# Shaping a minibinder around a leucine of an XRE-family regulator

A leucine stands out from one helix of the target, the XRE-family helix-turn-helix domain of a bacterial DNA-binding transcriptional regulator. An 85-residue minibinder gathers hydrophobic side chains around it. All structures and binding effects described here are predicted by computation, and none has been measured in the laboratory.

Target sequence: MPASSNLTLFGKTVRRLREELGYSQEELAERAGLHRNYVGGVERGERNIALDNIVKLAKALSVRSRDLFQSLP

Starting binder sequence: QLKGLTPAQRRYVIRHERRFIFSLIVIGRVVEESGVSERTTRIIYNFLREQFLNSLAAIPKSDAAAEAETADVAADDPDTDAALA

Folding the sequences together gives this model.
Amino acid sequence: MPASSNLTLFGKTVRRLREELGYSQEELAERAGLHRNYVGGVERGERNIALDNIVKLAKALSVRSRDLFQSLP
Amino acid sequence: QLKGLTPAQRRYVIRHERRFIFSLIVIGRVVEESGVSERTTRIIYNFLREQFLNSLAAIPKSDAAAEAETADVAADDPDTDAALA
């Protein structure tokens, strides 16, 4: 099972929610306490992400952590 | 599981295992706080498990690459190091 497919689906959800709020990647990273390059890599499905950082992203996006998994099978 | 790995490759495996274990601890916290369903909990678990298993399938061949990947993970997840110390 390709992990990049699930990482890509997760990253697309993060990007969509960020764009709906009108945030740049830099603004999202600042609000989440993460590096801009990390956020960019997550959105592109290019890097693994620990659940603790998923929680930080969810808070910065004003959603629950579970909402970031809504497109995963 | 560690048989035949260089010290650099072993550190890579251990670091990725630590990240996975800490994420499992955080799952319990997320479930308690938000009341997620059993199905949603399984989706989160499978996502995290796939990340770990893929890391094991892709152990860098060179020690330099293994150390770079280990440092990258550690820099982006310092709380995991503190929690597992």

The leucine is target L51. Binder V26 and I27 meet it from helix 1, and I44 and L48 from helix 2, while helix 3 reaches target Y38 and R47. Each candidate is made from, and compared with, the parent sequence, meaning the best design so far. All changes are in the binder.

## Helix 2 and the edge of the site

The first candidate carries I44D and is expected to be a much weaker binder. In helix 2 of the parent sequence, I44 rests against target L51 and F69; with aspartate, no reliable binding arrangement emerges. The likely cost is burying a negative charge between nonpolar side chains that cannot replace the water it loses.

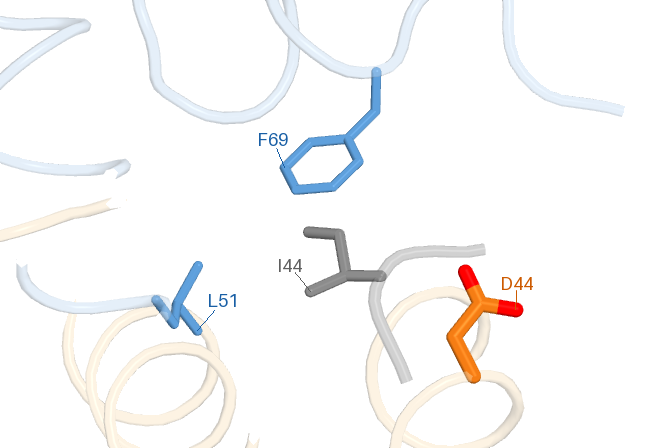
I44D laid onto the parent's pose, with the old side chain gray, the new one orange, and target L51 and F69 blue. In every panel, a dashed line is a polar contact in that particular model; the discussion ignores those that don't recur across predictions.

F47M, a turn further along, is predicted to be highly deleterious. The binder's phenylalanine fills a pocket formed by target N6, L7, F10, I49, I54, F69 and L72. Methionine is also hydrophobic, yet the binder's placement becomes uncertain, suggesting that a slim, flexible chain cannot stand in for the flat ring.

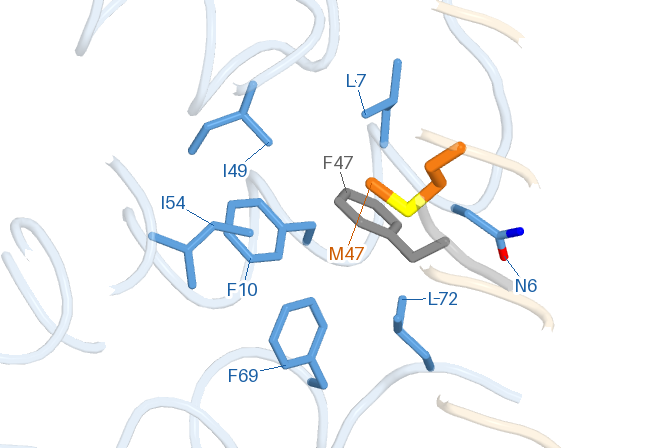
F47M among target N6, L7, F10, I49, I54, F69 and L72.

With N54V, also in helix 2, the candidate is expected to be a weaker binder. Binder N54 has no persistent partner on the target, but the valine variant cannot be docked with confidence. The contacts do not explain this result.

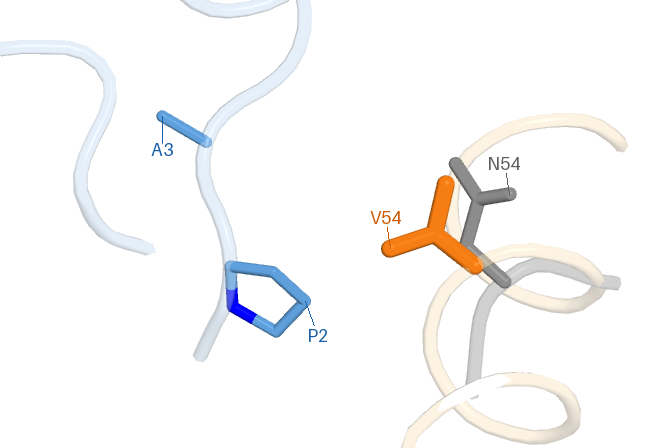
N54V shown with target P2 and A3.

Combining R19M with N54I is predicted to be very harmful. Binder R19, in helix 1, lies against target A50, whereas N54 makes no lasting contact. Both polar side chains become hydrophobic, and the modelled complex is no longer dependable. Neither change is tested alone, so the blame cannot be divided.

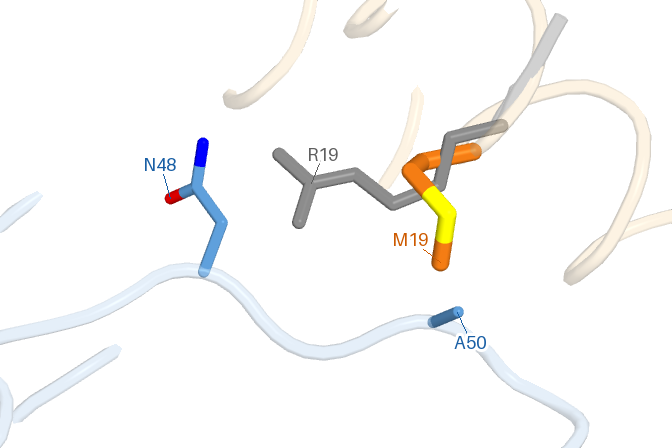
R19M laid onto the parent's pose, with target N48 and A50.

## The hydrophobic surface from target L51 to F69

The change I27L, in helix 1, is predicted to be highly beneficial. Both side chains press against target L51, and they have the same size and nonpolar character. Leucine branches further from the backbone, which may give a closer fit and generally suits a helix better. I27L is carried forward in the new parent sequence.

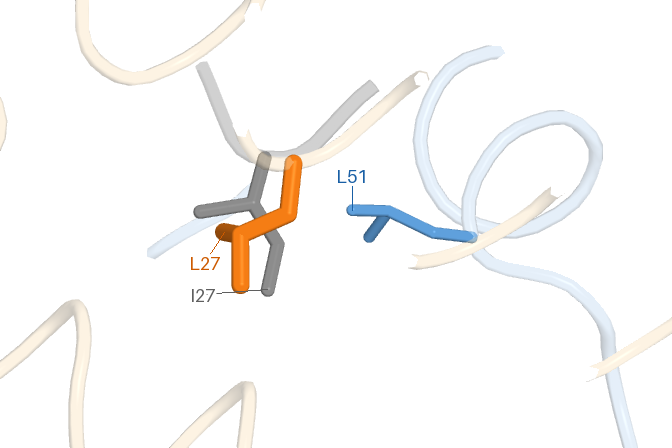
I27L beside target L51.

A candidate pairing I43F with A58D, both in helix 2, is expected to be a far weaker binder. Binder I43 sits against target F69, L72 and P73, while A58 has no regular contact. After the changes, no convincing complex forms. The ring may be too bulky for this patch, although the new aspartate could also be responsible.

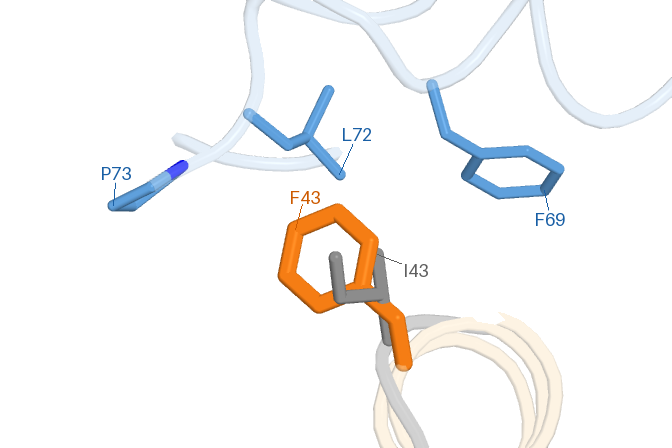
I43F with target F69, L72 and P73.

F47W is predicted to be severely harmful. Tryptophan keeps an aromatic ring at the binder position enclosed by target L7, F10, F69 and their neighbors, but the binder loses its well-defined placement. Taken with the methionine result, this suggests that the pocket selects for the size and shape of phenylalanine.

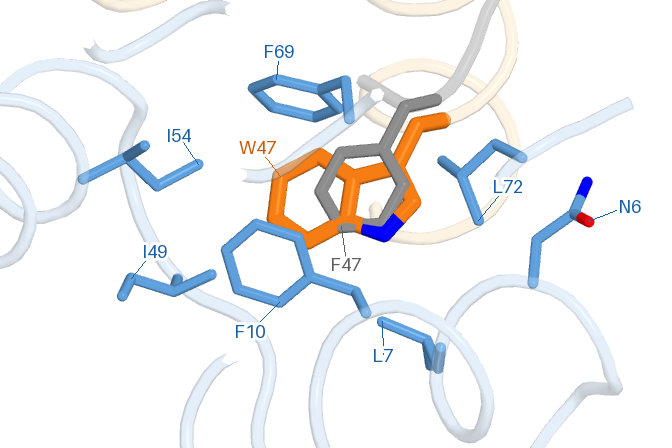
F47W among target N6, L7, F10, I49, I54, F69 and L72.

The next candidate, L48S, is expected to be a weaker binder. Leucine at this helix 2 position leans on target L51, whereas serine keeps no stable contact. The short, polar side chain probably leaves part of the target leucine uncovered.

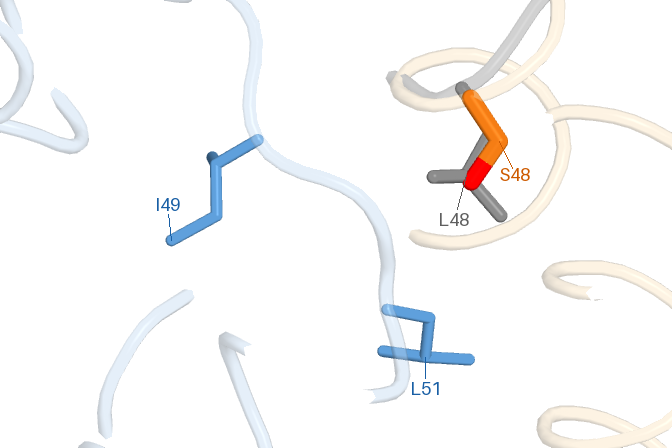
L48S with target I49 and L51.

At the same position, L48K is predicted to be strongly deleterious. The parent's contact with target L51 gives way to a complex too uncertain to interpret. Lysine has the length that serine lacks but ends in a charge, and bringing that charge to a nonpolar surface plausibly costs more than leaving a gap.

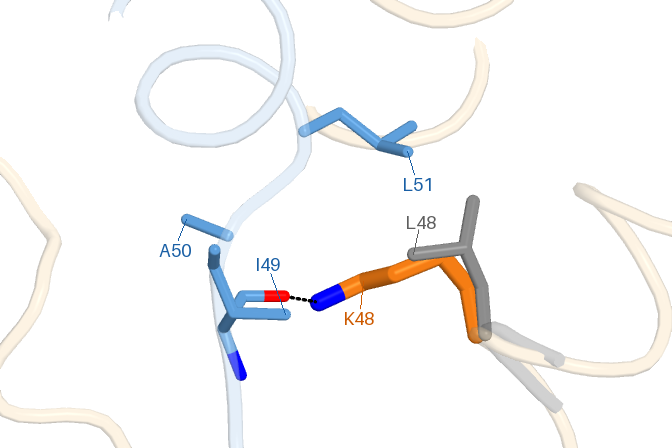
L48K with target I49, A50 and L51.

Back in helix 1, L27F is predicted to be harmful. Phenylalanine still touches target L51, as leucine and isoleucine do at this position. Since the partner stays the same, the preference for leucine probably reflects shape, with the rigid ring fitting less comfortably.

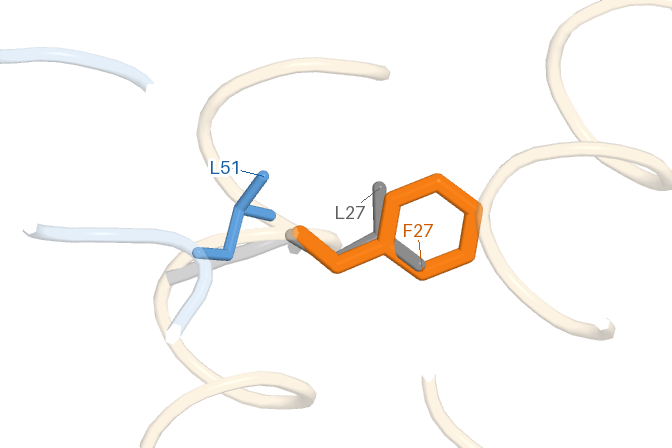
L27F beside target L51.

L27R together with A58L is expected to give a much weaker binder. In the parent sequence, L27 covers part of target L51 and A58 has no consistent partner; the candidate has no trustworthy bound position. A charged arginine beside the target leucine is a reasonable suspect, but its effect is not separated from that of A58L.

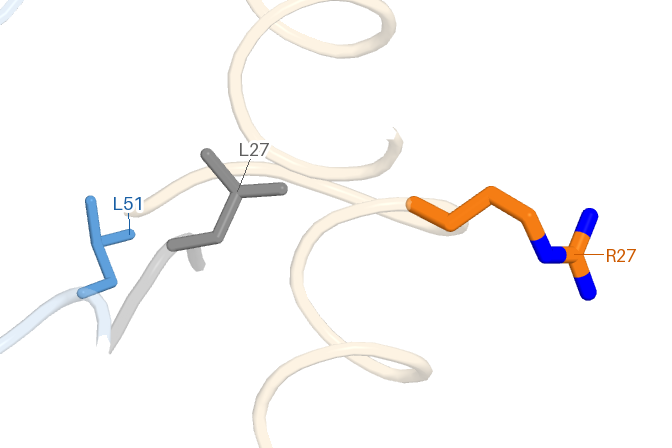
L27R laid onto the parent's pose, with target L51.

## Target V55 and the polar stretch around R47

The candidate carrying V30L and D76G is expected to be a stronger binder. In helix 1, V30 only grazes target V55, while the longer L30 settles against both L51 and V55. In helix 3, D76 lies against target Y38 and forms a salt bridge with target R47. Glycine gives up both contacts but keeps the backbone hydrogen bond to target N53. The added hydrophobic contact may outweigh these losses, and both changes enter the parent sequence.

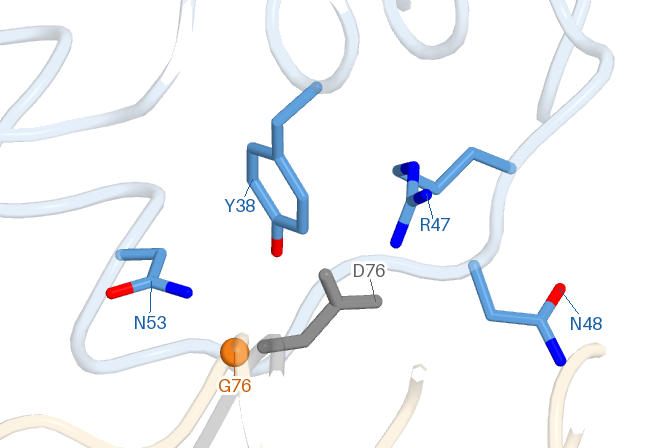
D76G with target Y38, R47, N48 and N53.

Made together, F22H and D72Y are predicted to be neutral. In helix 1, histidine keeps phenylalanine's contact with target D52 and adds a hydrogen bond to it. In helix 3, tyrosine replaces a salt bridge to target R47 with packing and hydrogen bonds, including one through the backbone. These may be even trades, or one change may offset the other. The parent sequence keeps F22 and D72.

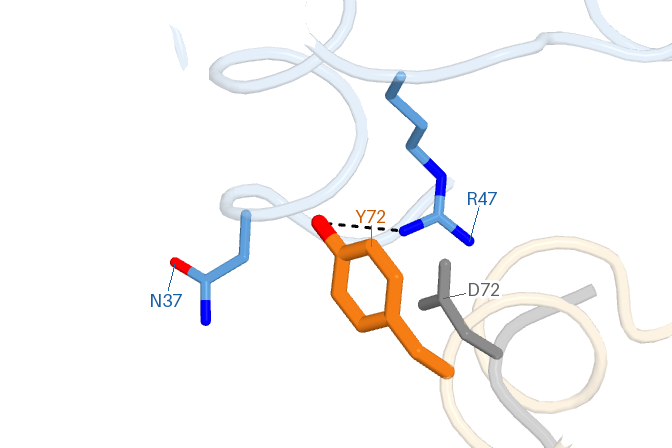
D72Y with target N37 and R47.

For Q51F, in helix 2, the predicted effect is highly deleterious. Binder Q51 nestles against target L7 and N48, makes a backbone hydrogen bond with N48, and bonds to the main chain of target I49. With phenylalanine, no binding mode is clear. The ring lacks glutamine's hydrogen-bonding amide and probably leaves the target loop without a polar partner.

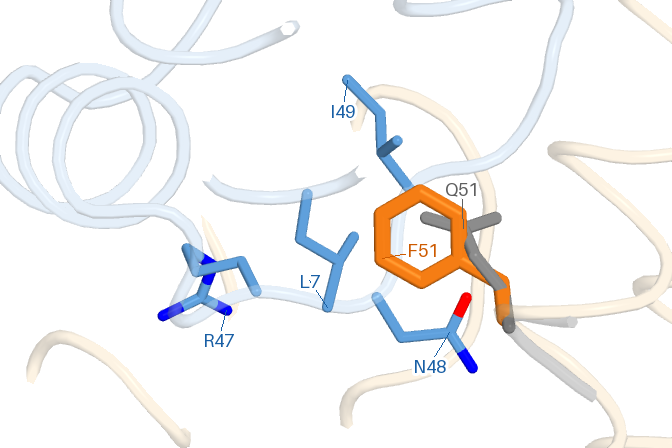
Q51F with target L7, R47, N48 and I49.

## The rim from target R64 to P73

S34E, in helix 1, is predicted to be harmless, though it brings no gain. Serine just brushes target R66, and glutamate only skims target R64, S65 and R66. Despite the nearby arginines, no salt bridge forms, perhaps because water competes for these charges. Elsewhere, binder Q51 loses its backbone hydrogen bond to target N48. The change is not kept.

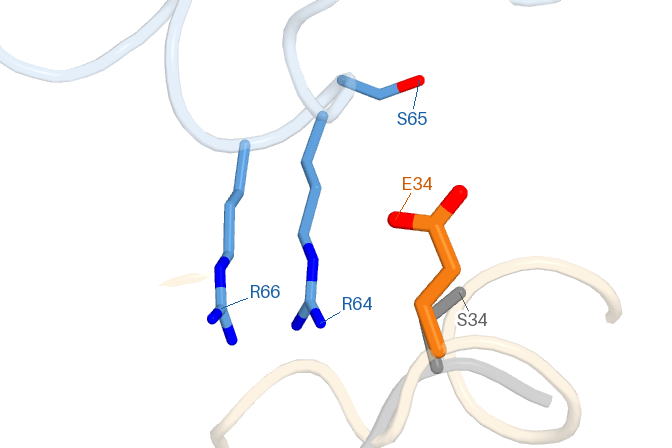
S34E with target R64, S65 and R66.

With Q1L and I43R, the candidate is expected to be a weaker binder. Binder position 1 has no settled contact in either form. At position 43, packing against target F69 and L72 is exchanged for a hydrogen bond to the L72 backbone, and binder G76 also loses its bond to target N53. The lost hydrophobic contact is a likely cause, although I43R is not tested alone.

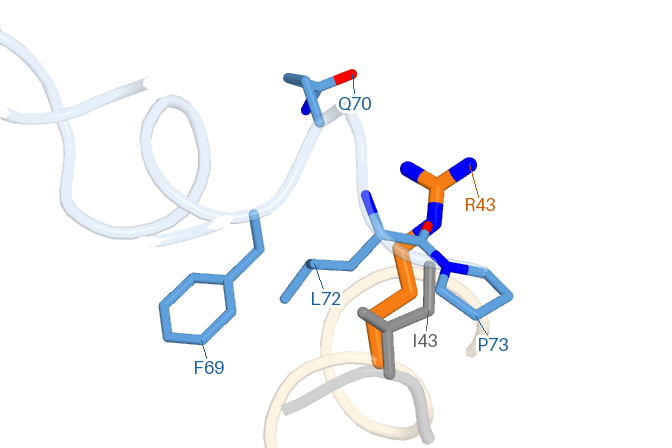
I43R with target F69, Q70, L72 and P73.

## Helix 3 beside target Y38

G76D, which restores the starting residue, is predicted to be helpful. Aspartate keeps the backbone hydrogen bond to target N53 and regains both the contact with target Y38 and the salt bridge with target R47. Meanwhile, binder D72 loses its own bridge to that arginine, and binder Q51 its backbone bond to target N48. The trade appears worthwhile, and replacing a flexible glycine may also steady the helix.

This candidate becomes the parent sequence. It differs from the earlier I27L parent only by V30L, so its predicted advantage over that design can be credited to L30.

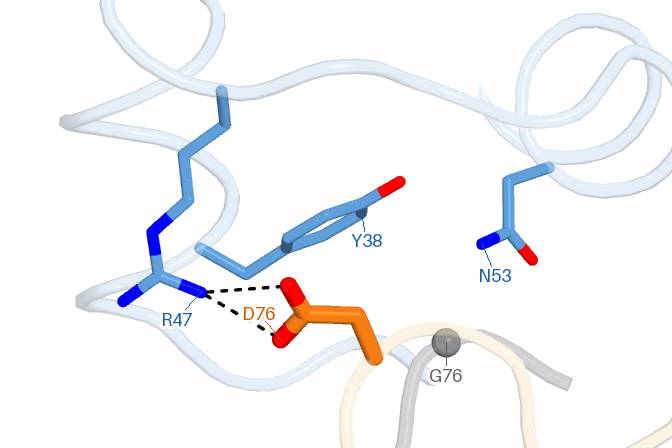
G76D with target Y38, R47 and N53.

## The whole interface

The best design overall carries I27L and V30L. It is expected to be a much stronger binder than the starting sequence, and its interface is modelled with confidence.

Final binder sequence: QLKGLTPAQRRYVIRHERRFIFSLIVLGRLVEESGVSERTTRIIYNFLREQFLNSLAAIPKSDAAAEAETADVAADDPDTDAALA

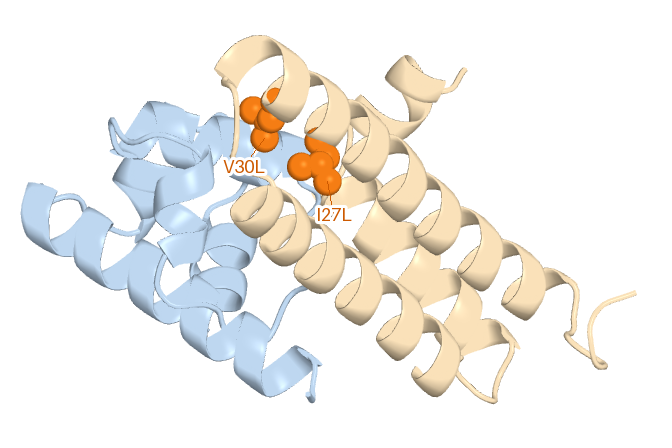
The final complex, with the target pale blue, the binder pale orange, and the side chains changed by I27L and V30L as orange spheres.

The predictions favor a close aliphatic shell around target L51, made of binder V26, I44 and leucines at 27, 30 and 48, with S23 hydrogen bonding to the target backbone. In the neighboring pocket they favor phenylalanine at binder position 47 over methionine or tryptophan, with I43 alongside it on target F69 and L72.

Around this core, the favored design makes specific polar contacts. Binder Q51 bonds to the backbone of target I49, binder E50 and S55 bond to target N6 and N48 respectively, and binder D76 pairs with target R47.

The predictions argue against charged or small polar side chains in the hydrophobic shell, phenylalanine at binder positions 27 and 51, and valine in place of binder N54. They favor nonpolar side chains matched in shape to the center of the site, with hydrogen bonds and charge pairs at its margins.